Reading a minibinder interface on tRNA(His) guanylyltransferase

The target is tRNA(His) guanylyltransferase from Methanobacteriales, an enzyme that adds a guanosine to the 5' end of histidine tRNA; the sequence shown may be only one domain of it.

Target sequence: MKDYEIYSNLKVPKNSNIILRLDGRKFHSLAKYLALKKPYDNNFAKLMSEVSLDIFNQFSPKFIYTFSDEISILLDEIPFLGRVEKLNSVFSSIASSSFTYHLLNDFKDDFNMDKLDEDDRNVIFPVSFDSRVIPIVNEDIYDYFKWRQDEAWRNCVNAYGIWALKKEFSPQIANEKIKGLKSSEIHELLFKKGINLNDVDTWKKRGIGIYKIENQIEGFNPVKEEKTVSYRSEVFVDYELELFNKEYFYRF

The site combines several helices with nearby loops. Its chemistry is mixed. Lys32, Lys38, Lys166 and Lys179 bring positive charge, Glu151 and Glu176 negative charge. Leu36, Phe44, Ile162 and Pro171 offer greasy surface, while His28, Asn155, Asn158, Gln172 and Asn175 offer polar groups.

The binder is a 65-residue minibinder whose two helices, joined by a short loop, both face the target.

Starting binder sequence: FNLDGMSPREKLAELRILEAYYDEIVDDYLDYFPYAGPEDREALAYNGDILRRVNDRIEEVEAEL

Here is the predicted structure of the unmutated complex.
Amino acid sequence: MKDYEIYSNLKVPKNSNIILRLDGRKFHSLAKYLALKKPYDNNFAKLMSEVSLDIFNQFSPKFIYTFSDEISILLDEIPFLGRVEKLNSVFSSIASSSFTYHLLNDFKDDFNMDKLDEDDRNVIFPVSFDSRVIPIVNEDIYDYFKWRQDEAWRNCVNAYGIWALKKEFSPQIANEKIKGLKSSEIHELLFKKGINLNDVDTWKKRGIGIYKIENQIEGFNPVKEEKTVSYRSEVFVDYELELFNKEYFYRF
Amino acid sequence: FNLDGMSPREKLAELRILEAYYDEIVDDYLDYFPYAGPEDREALAYNGDILRRVNDRIEEVEAEL
């Protein structure tokens, strides 16, 4: 009986912007069993970008932001009549399926998938993401993405700090030293060890953005024998994000 | 775990087994910190405190030798 589906009519508020945030479930364990490079793995970031691209191609959102194992999606048109059950279930399903497909086909050699034993495969698979629906007003869109980009920065500083400390100290001592430090103190510690965070790849510090851009295309009109200009939208994966500000989000 | 009734040398042997166990757990959480969720961070704090206490206890027992 459909009357027992008591959450099926739960819908997002009308006239709200909608952000979905997907988080990889147990990706700390996944990272271990995939033997990800430390502090960051370039191929893992590429894999997350491919997942984000598959989502973008299905739903044409305004903006996708990804770092580590999370994906934030600023929707354009709200699919499924705004039904919360559908938003969470379908997006999570696509992310999980897309990740698994790319891992096994496009990144098989990068993560040595053919060399995994059965126990390792049982930890890695099934891959899953969860999702949450976040209604937000226009004025707070920047605040949301700034909040996540600040987390990407803190994640990067801590990851490099831990990596550097573990070269010299036991896990216990490294853990205790990092727990008491602010990001600025970790930055200074790294600098003394010859690690300048200014030289670290931008996507590690600021995350990765996915959005449409317009490109100018030159053509030729053979009838008029003249050059023409047209515009083509394409999806861009931005590994060189600026620090977010309010003006950045006017473009969407 | 219970160390009562052990000699200092027996206590050290047991504590060093515990140290190795918790050291590996803490090391694993630290290695993949960028991918840690809230539950993983809580587990790191919990196991890190246990590891610290084990090492404090080793130092106490070593002082008795």

In the starting model, helix 1 of the binder sets Asp27, Asp28 and Asp31 near target lysines, and Leu30 among Ile162, Lys166, Pro171 and Asn175. The loop places Tyr35 by Ala31, Leu36, Phe44 and Ser68. Helix 2 runs past Asn155, Gln172 and Asn175. Structures and effects alike are computed from modelled interfaces, not measured by experiment. Each variant is compared with the reference, meaning the best design so far, and replaces it only if predicted to bind better.

It is Asp27Ser/Phe33Tyr whose consequences for binding are considered first: binding is predicted to improve, and this variant becomes the reference. Asp27, on helix 1, pairs its charge with target Lys166 and touches Pro171. Ser27 keeps the Pro171 contact and the backbone hydrogen bond to Lys166, but its side chain now offers a neutral hydrogen bond instead of a salt bridge. In the loop, Tyr33 lies against Asn158 and Ile162 just as Phe33 does. Elsewhere, binder Arg52 gains contact with Gln172. These small changes do not clearly explain the gain, and the two mutations cannot be separated.

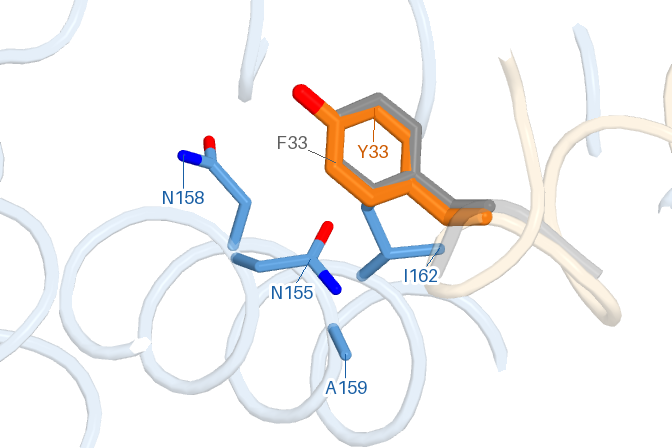
Close-up of Phe33Tyr, with the old binder side chain in gray, the new one in orange, and target residues Asn155, Asn158, Ala159 and Ile162 in blue. Dashes in these pictures mark polar contacts in a single prediction; the description keeps to bonds found in a majority of the models.

Carrying Leu30Tyr/Pro34Ser, the binder is predicted to bind far worse than the reference, which stays in place. Leu30 sits on helix 1 among target Ile162, Lys166, Pro171 and Asn175; Tyr30 keeps all of these but Lys166. In the loop, Ser34 gains a side-chain hydrogen bond to the backbone of Pro39 and loses contact with Ala159. Tyr33 and Tyr35 pick up hydrogen bonds, but Val26 loses Pro171 and Ser27 loses both hydrogen bonds to Lys166. A likely reason is size: tyrosine is bulkier than leucine and may disturb its neighbors on helix 1.

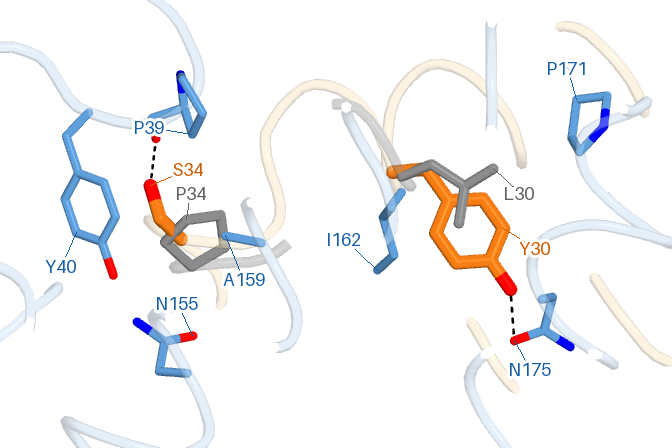
Close-up of Pro34Ser and Leu30Tyr, with target residues Pro39, Tyr40, Asn155, Ala159, Ile162, Pro171 and Asn175.

The binder bearing Val26Thr/Asn55Leu is predicted to engage the target less tightly than the reference does, so the reference stands. Residue 26, on helix 1, touches target Pro171 as valine and still does as threonine. On helix 2, Asn55 hydrogen-bonds to Gln172, whereas Leu55 only lies against it, and Arg52 loses its own contact with Gln172. Leucine has no polar group with which to replace the lost hydrogen bond, which may contribute to the weaker prediction.

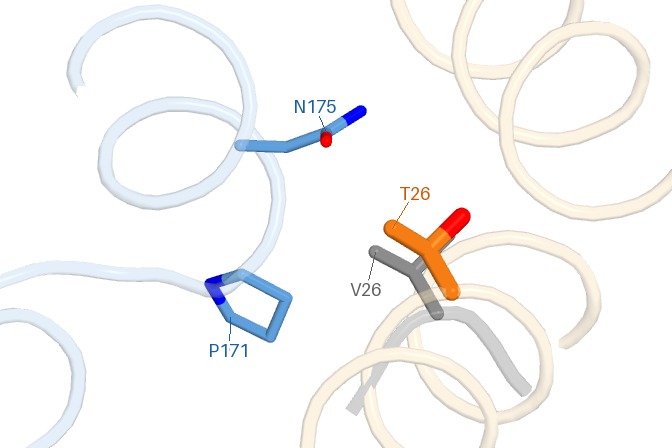
Close-up of Val26Thr, with target residues Pro171 and Asn175.

The predicted grip of the Val26Ser/Tyr35Asn variant on the target loosens greatly, and the reference is kept. In the reference, Val26 touches Pro171, while Tyr35, in the loop, reaches Ala31, Leu36, Phe44 and Ser68 and shares a backbone-to-backbone hydrogen bond with His28. The variant yields no model reliable enough to show what replaces these contacts. Asparagine is smaller than tyrosine and has no aromatic ring, so it probably cannot fill the same space, though Val26Ser may also play a part.

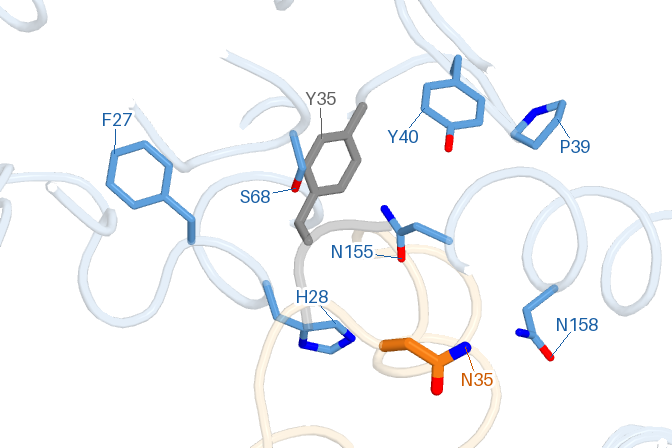
Close-up of Tyr35Asn, the variant laid onto the earlier design's pose, with target residues Phe27, His28, Pro39, Tyr40, Ser68, Asn155 and Asn158.

If Leu44Pro/Asn55Gln is tested, it should come out far behind the reference, which does not change. Both positions are on helix 2. Leu44 lies against target Asn175, and Pro44 keeps only a trace of that contact; Gln55 likewise all but loses Gln172, to which Asn55 hydrogen-bonds. Tyr33 gains contacts with Asn155 and Ala159, and the backbone of Gly48 gains a hydrogen bond to Gln172, while Asp23 loses Pro171 and Arg52 loses Gln172. Proline fits poorly in the middle of a helix, so a disturbed helix 2 is a plausible cause.

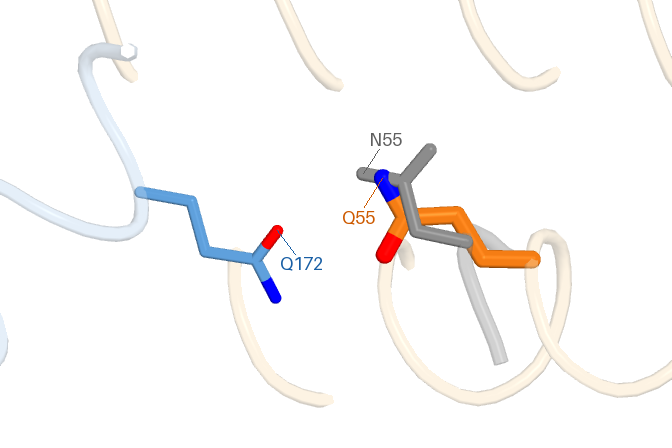
Close-up of Asn55Gln, with target residue Gln172.

Carrying Val26Asn/Arg52Asn, the binder is probably a much weaker binder than the reference, which again stays. Asn26 has only marginal contact with Pro171, where Val26 rests firmly. On helix 2, Arg52 reaches Gln172, but Asn52 makes only faint contact with Gln172 and Glu176. Asparagine's side chain is much shorter than arginine's, which may explain the lost reach at position 52; how much each mutation costs is unknown.

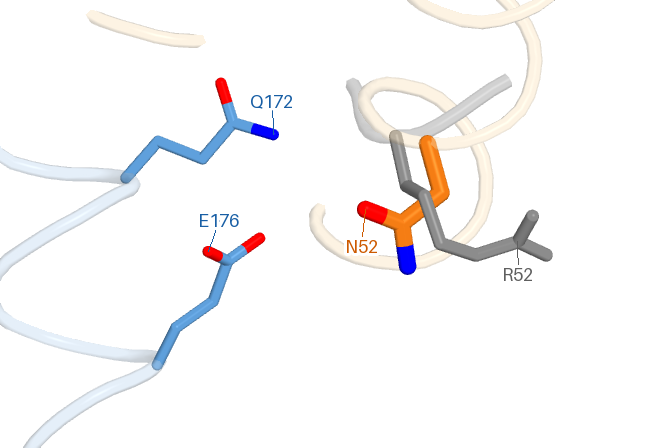
Close-up of Arg52Asn, the old binder laid onto the new pose, with target residues Gln172 and Glu176.

It is Asp40Glu/Leu51Ile that is examined next: binding is predicted to worsen, and the reference remains. Both residues belong to helix 2, and both replacements keep their partners, Glu40 touching target His28 and Ile51 touching Gln172. The one listed loss is indirect, Arg52 coming away from Gln172. The mutations preserve charge and greasiness respectively, and the contacts do not fully explain the result.

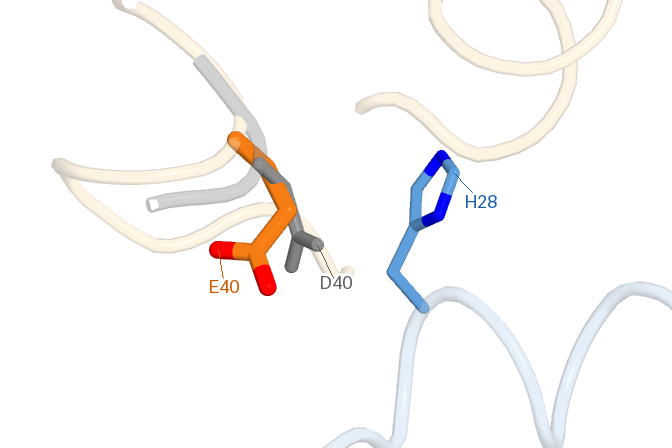
Close-up of Asp40Glu, with target residue His28.

Carrying Val26Leu/Tyr35Met, the binder is predicted to bind far worse than the reference, which is retained. Leu26 keeps Pro171 and adds Gln172. In the loop, Met35 holds on to Phe44 and gains Phe27, Asp69 and a side-chain contact with His28, but gives up Ala31, Leu36, Ser68 and the backbone hydrogen bond with His28. On helix 2, Leu44 loses Asn175 and Arg52 loses Gln172. Methionine is greasy but has neither the ring nor the hydroxyl of tyrosine, which may be why it is a poor substitute here.

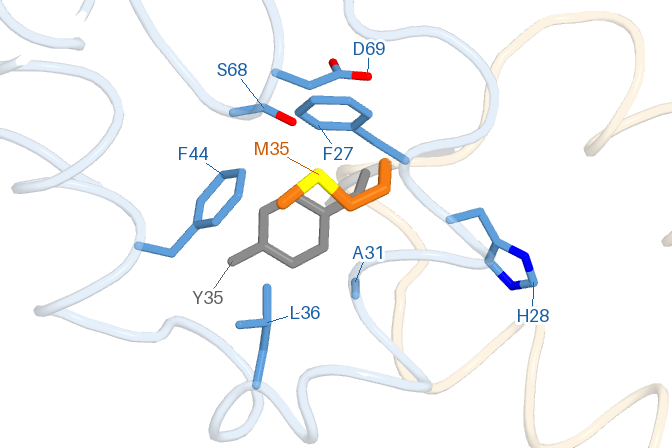
Close-up of Tyr35Met, with target residues Phe27, His28, Ala31, Leu36, Phe44, Ser68 and Asp69.

The binder bearing Pro34Ala/Ala45Gln is predicted to engage the target more tightly than the reference does, and it becomes the new reference. In the loop, Ala34 keeps contact with target Tyr40 and the backbone hydrogen bonds to Ser68 and Asn155, losing only Ala159. On helix 2, Ala45 has no steady partner, while Gln45 touches Lys179 and hydrogen-bonds to it. Tyr35 exchanges its Ser68 contact for a side-chain hydrogen bond to the backbone of Asp41. The longer, polar glutamine probably helps by reaching Lys179, but the two mutations are not tested apart.

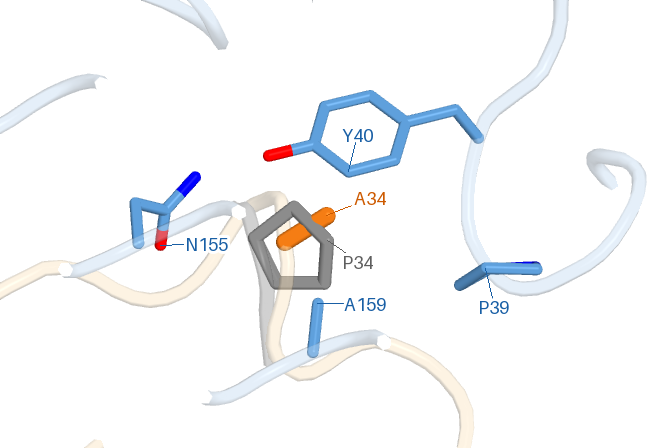
Close-up of Pro34Ala, with target residues Pro39, Tyr40, Asn155 and Ala159.

The predicted grip of the Asp28Glu/Asp31Glu variant on the target loosens, and the reference is unchanged. Both residues are on helix 1 and both keep their charge pairs: Glu28 with Lys32, Glu31 with Lys38 and Lys166. Glu28 even gains a backbone hydrogen bond to His28, and Glu31 a closer contact with Lys166. Nearby, Tyr32 gains a hydrogen bond to Lys38 but loses Leu36. The contacts leave the weaker prediction unexplained; since charge is preserved, glutamate's extra length may matter.

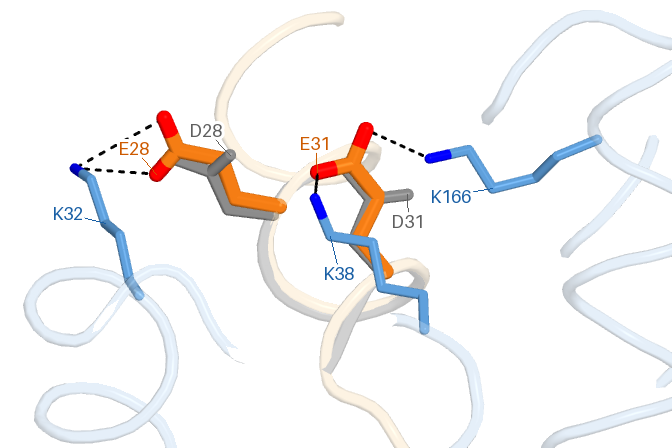
Close-up of Asp31Glu and Asp28Glu, with target residues Lys32, Lys38 and Lys166.

If Ser27Asp/Arg52Glu is tested, it should come out behind the reference, which holds its place. Asp27 restores the salt bridge to Lys166 but loses both hydrogen bonds that Ser27 makes there. On helix 2, Glu52 replaces the Arg52 contact with Gln172 and sits close to target Glu176. Asp49 gains a salt bridge with Lys179, while Gln45 lets go of that same lysine. Repulsion between the like charges of Glu52 and Glu176 is a reasonable partial explanation.

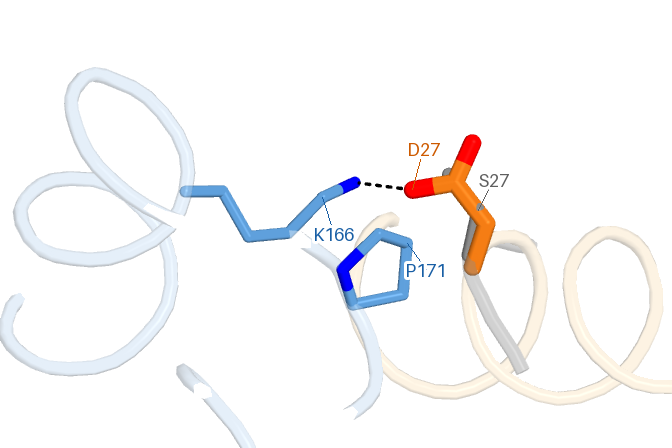
Close-up of Ser27Asp, with target residues Lys166 and Pro171.

Carrying Tyr29Asn/Leu30Tyr, the binder is probably a much weaker binder than the reference, which is kept. In the reference, these helix 1 neighbors divide the work: Tyr29 lies against His28, and Leu30 against Ile162, Lys166, Pro171 and Asn175. No dependable model of the variant's contacts is available, so what is lost cannot be listed. Tyrosine's bulk at position 30 could again be a problem, but asparagine at position 29 also removes an aromatic ring.

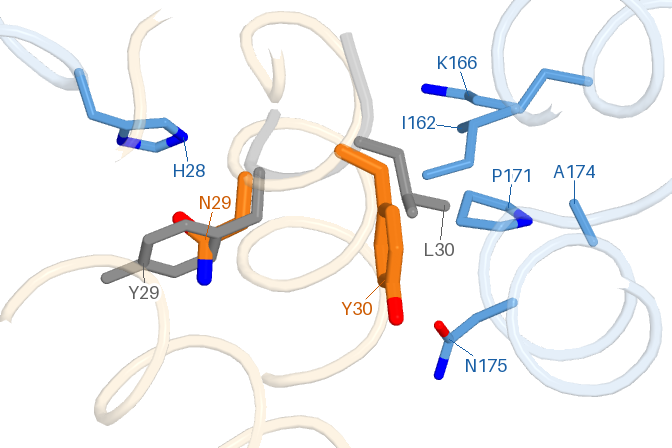
Close-up of Leu30Tyr and Tyr29Asn, with target residues His28, Ile162, Lys166, Pro171, Ala174 and Asn175.

It is Ile17Lys/Asp28Glu whose effect comes next: binding is predicted to hold at about the same level, so the reference is not replaced. Residue 17, on helix 1, has no steady target contact either as isoleucine or as lysine. Glu28 keeps the salt bridge to Lys32 and again gains a backbone hydrogen bond to His28, while Gln45 loses its hydrogen bond to Lys179. Keeping the negative charge beside Lys32 probably accounts for the tolerance at position 28.

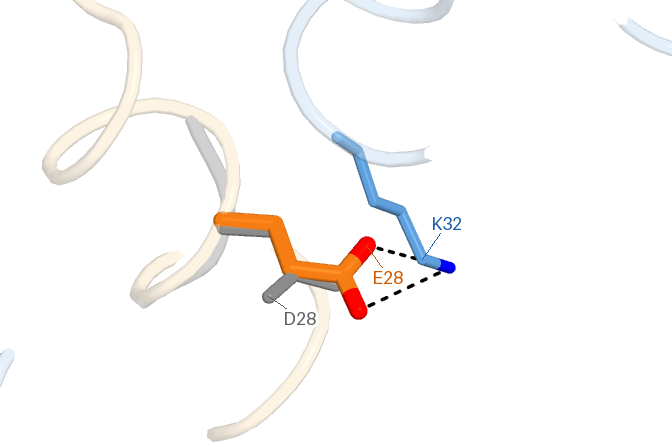
Close-up of Asp28Glu, with target residue Lys32.

Carrying Asp31Glu/Tyr32Phe, the binder is predicted to bind worse than the reference, which stays as it is. Glu31 keeps its salt bridges to Lys38 and Lys166. Its helix 1 neighbor, Phe32, still touches Ala31, Lys32 and Lys38 but loses Leu36. Phenylalanine keeps the ring and lacks the hydroxyl, a loss of polarity that may matter beside lysines, though Asp31Glu could be equally responsible.

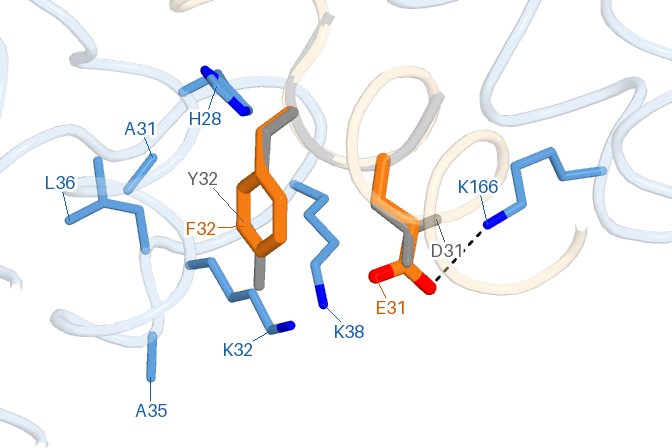
Close-up of Tyr32Phe and Asp31Glu, with target residues His28, Ala31, Lys32, Ala35, Leu36, Lys38 and Lys166.

The binder bearing Tyr35Phe/Arg41Asp is predicted to engage the target less tightly than the reference does, and the reference is retained. Phe35 keeps Ala31, Leu36 and Phe44 and adds contacts with Pro39, Tyr40 and Asp41, but it loses the side-chain hydrogen bond to the backbone of Asp41. On helix 2, Arg41 pairs with target Glu151, whereas Asp41 of the binder pairs with target Arg154 instead. Glu24 gains a salt bridge with Lys32, and Ser27 loses its backbone hydrogen bond to Lys166. Without a hydroxyl, phenylalanine cannot make tyrosine's hydrogen bond, which is one likely cost.

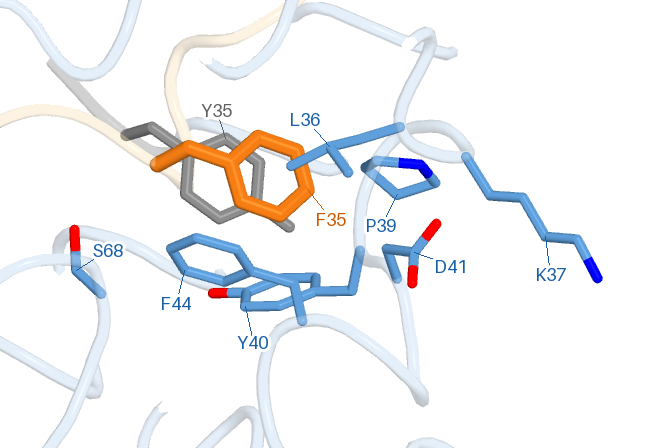
Close-up of Tyr35Phe, with target residues Leu36, Lys37, Pro39, Tyr40, Asp41, Phe44 and Ser68.

The best design overall is therefore the Pro34Ala/Ala45Gln variant, which also carries Asp27Ser/Phe33Tyr. It is predicted to bind far better than the starting design.

Final binder sequence: FNLDGMSPREKLAELRILEAYYDEIVSDYLDYYAYAGPEDREALQYNGDILRRVNDRIEEVEAEL

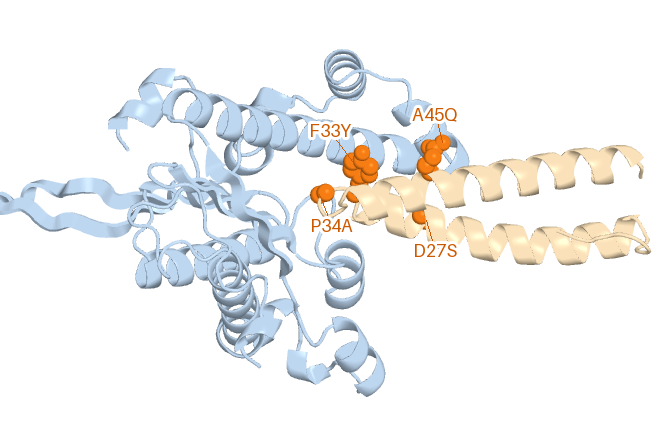
The whole final complex, with the target in pale blue, the binder in pale orange, and the side chains that differ from the start as orange spheres.

What does this target want from a binder? The predictions favor a helix 1 that sets acids against lysines and greasy side chains against Pro171 and Ile162. Aspartate at 28 and 31 serves the first need. Glutamate seems tolerable at 28, but at 31 it appears only in variants predicted to be weaker, always with a partner mutation. Leucine suits position 30; tyrosine there belongs to two variants predicted to be much weaker. Valine is the safest choice at 26, since threonine, serine, asparagine and leucine all occur in losing pairs, though none is tested alone. Serine at 27 is favored over aspartate, again only in combination.

In the loop, Tyr35 looks central. Asparagine, methionine and phenylalanine all accompany weaker predictions, which suggests that both ring and hydroxyl are useful. Tyr33 and Ala34 belong to the favored design, but their separate contributions are unknown.

On helix 2, the predictions favor polar side chains that reach their partners: Gln45 toward Lys179, Arg52 and Asn55 toward Gln172, and Arg41 toward Glu151. Leu44 and Leu51 supply greasy contact. Things to avoid are proline within the helix, an acid at 52 beside Glu176, and short side chains where reach is needed. Because mutations are made in pairs, most of these lessons are best held as strong hints, to be checked one mutation at a time.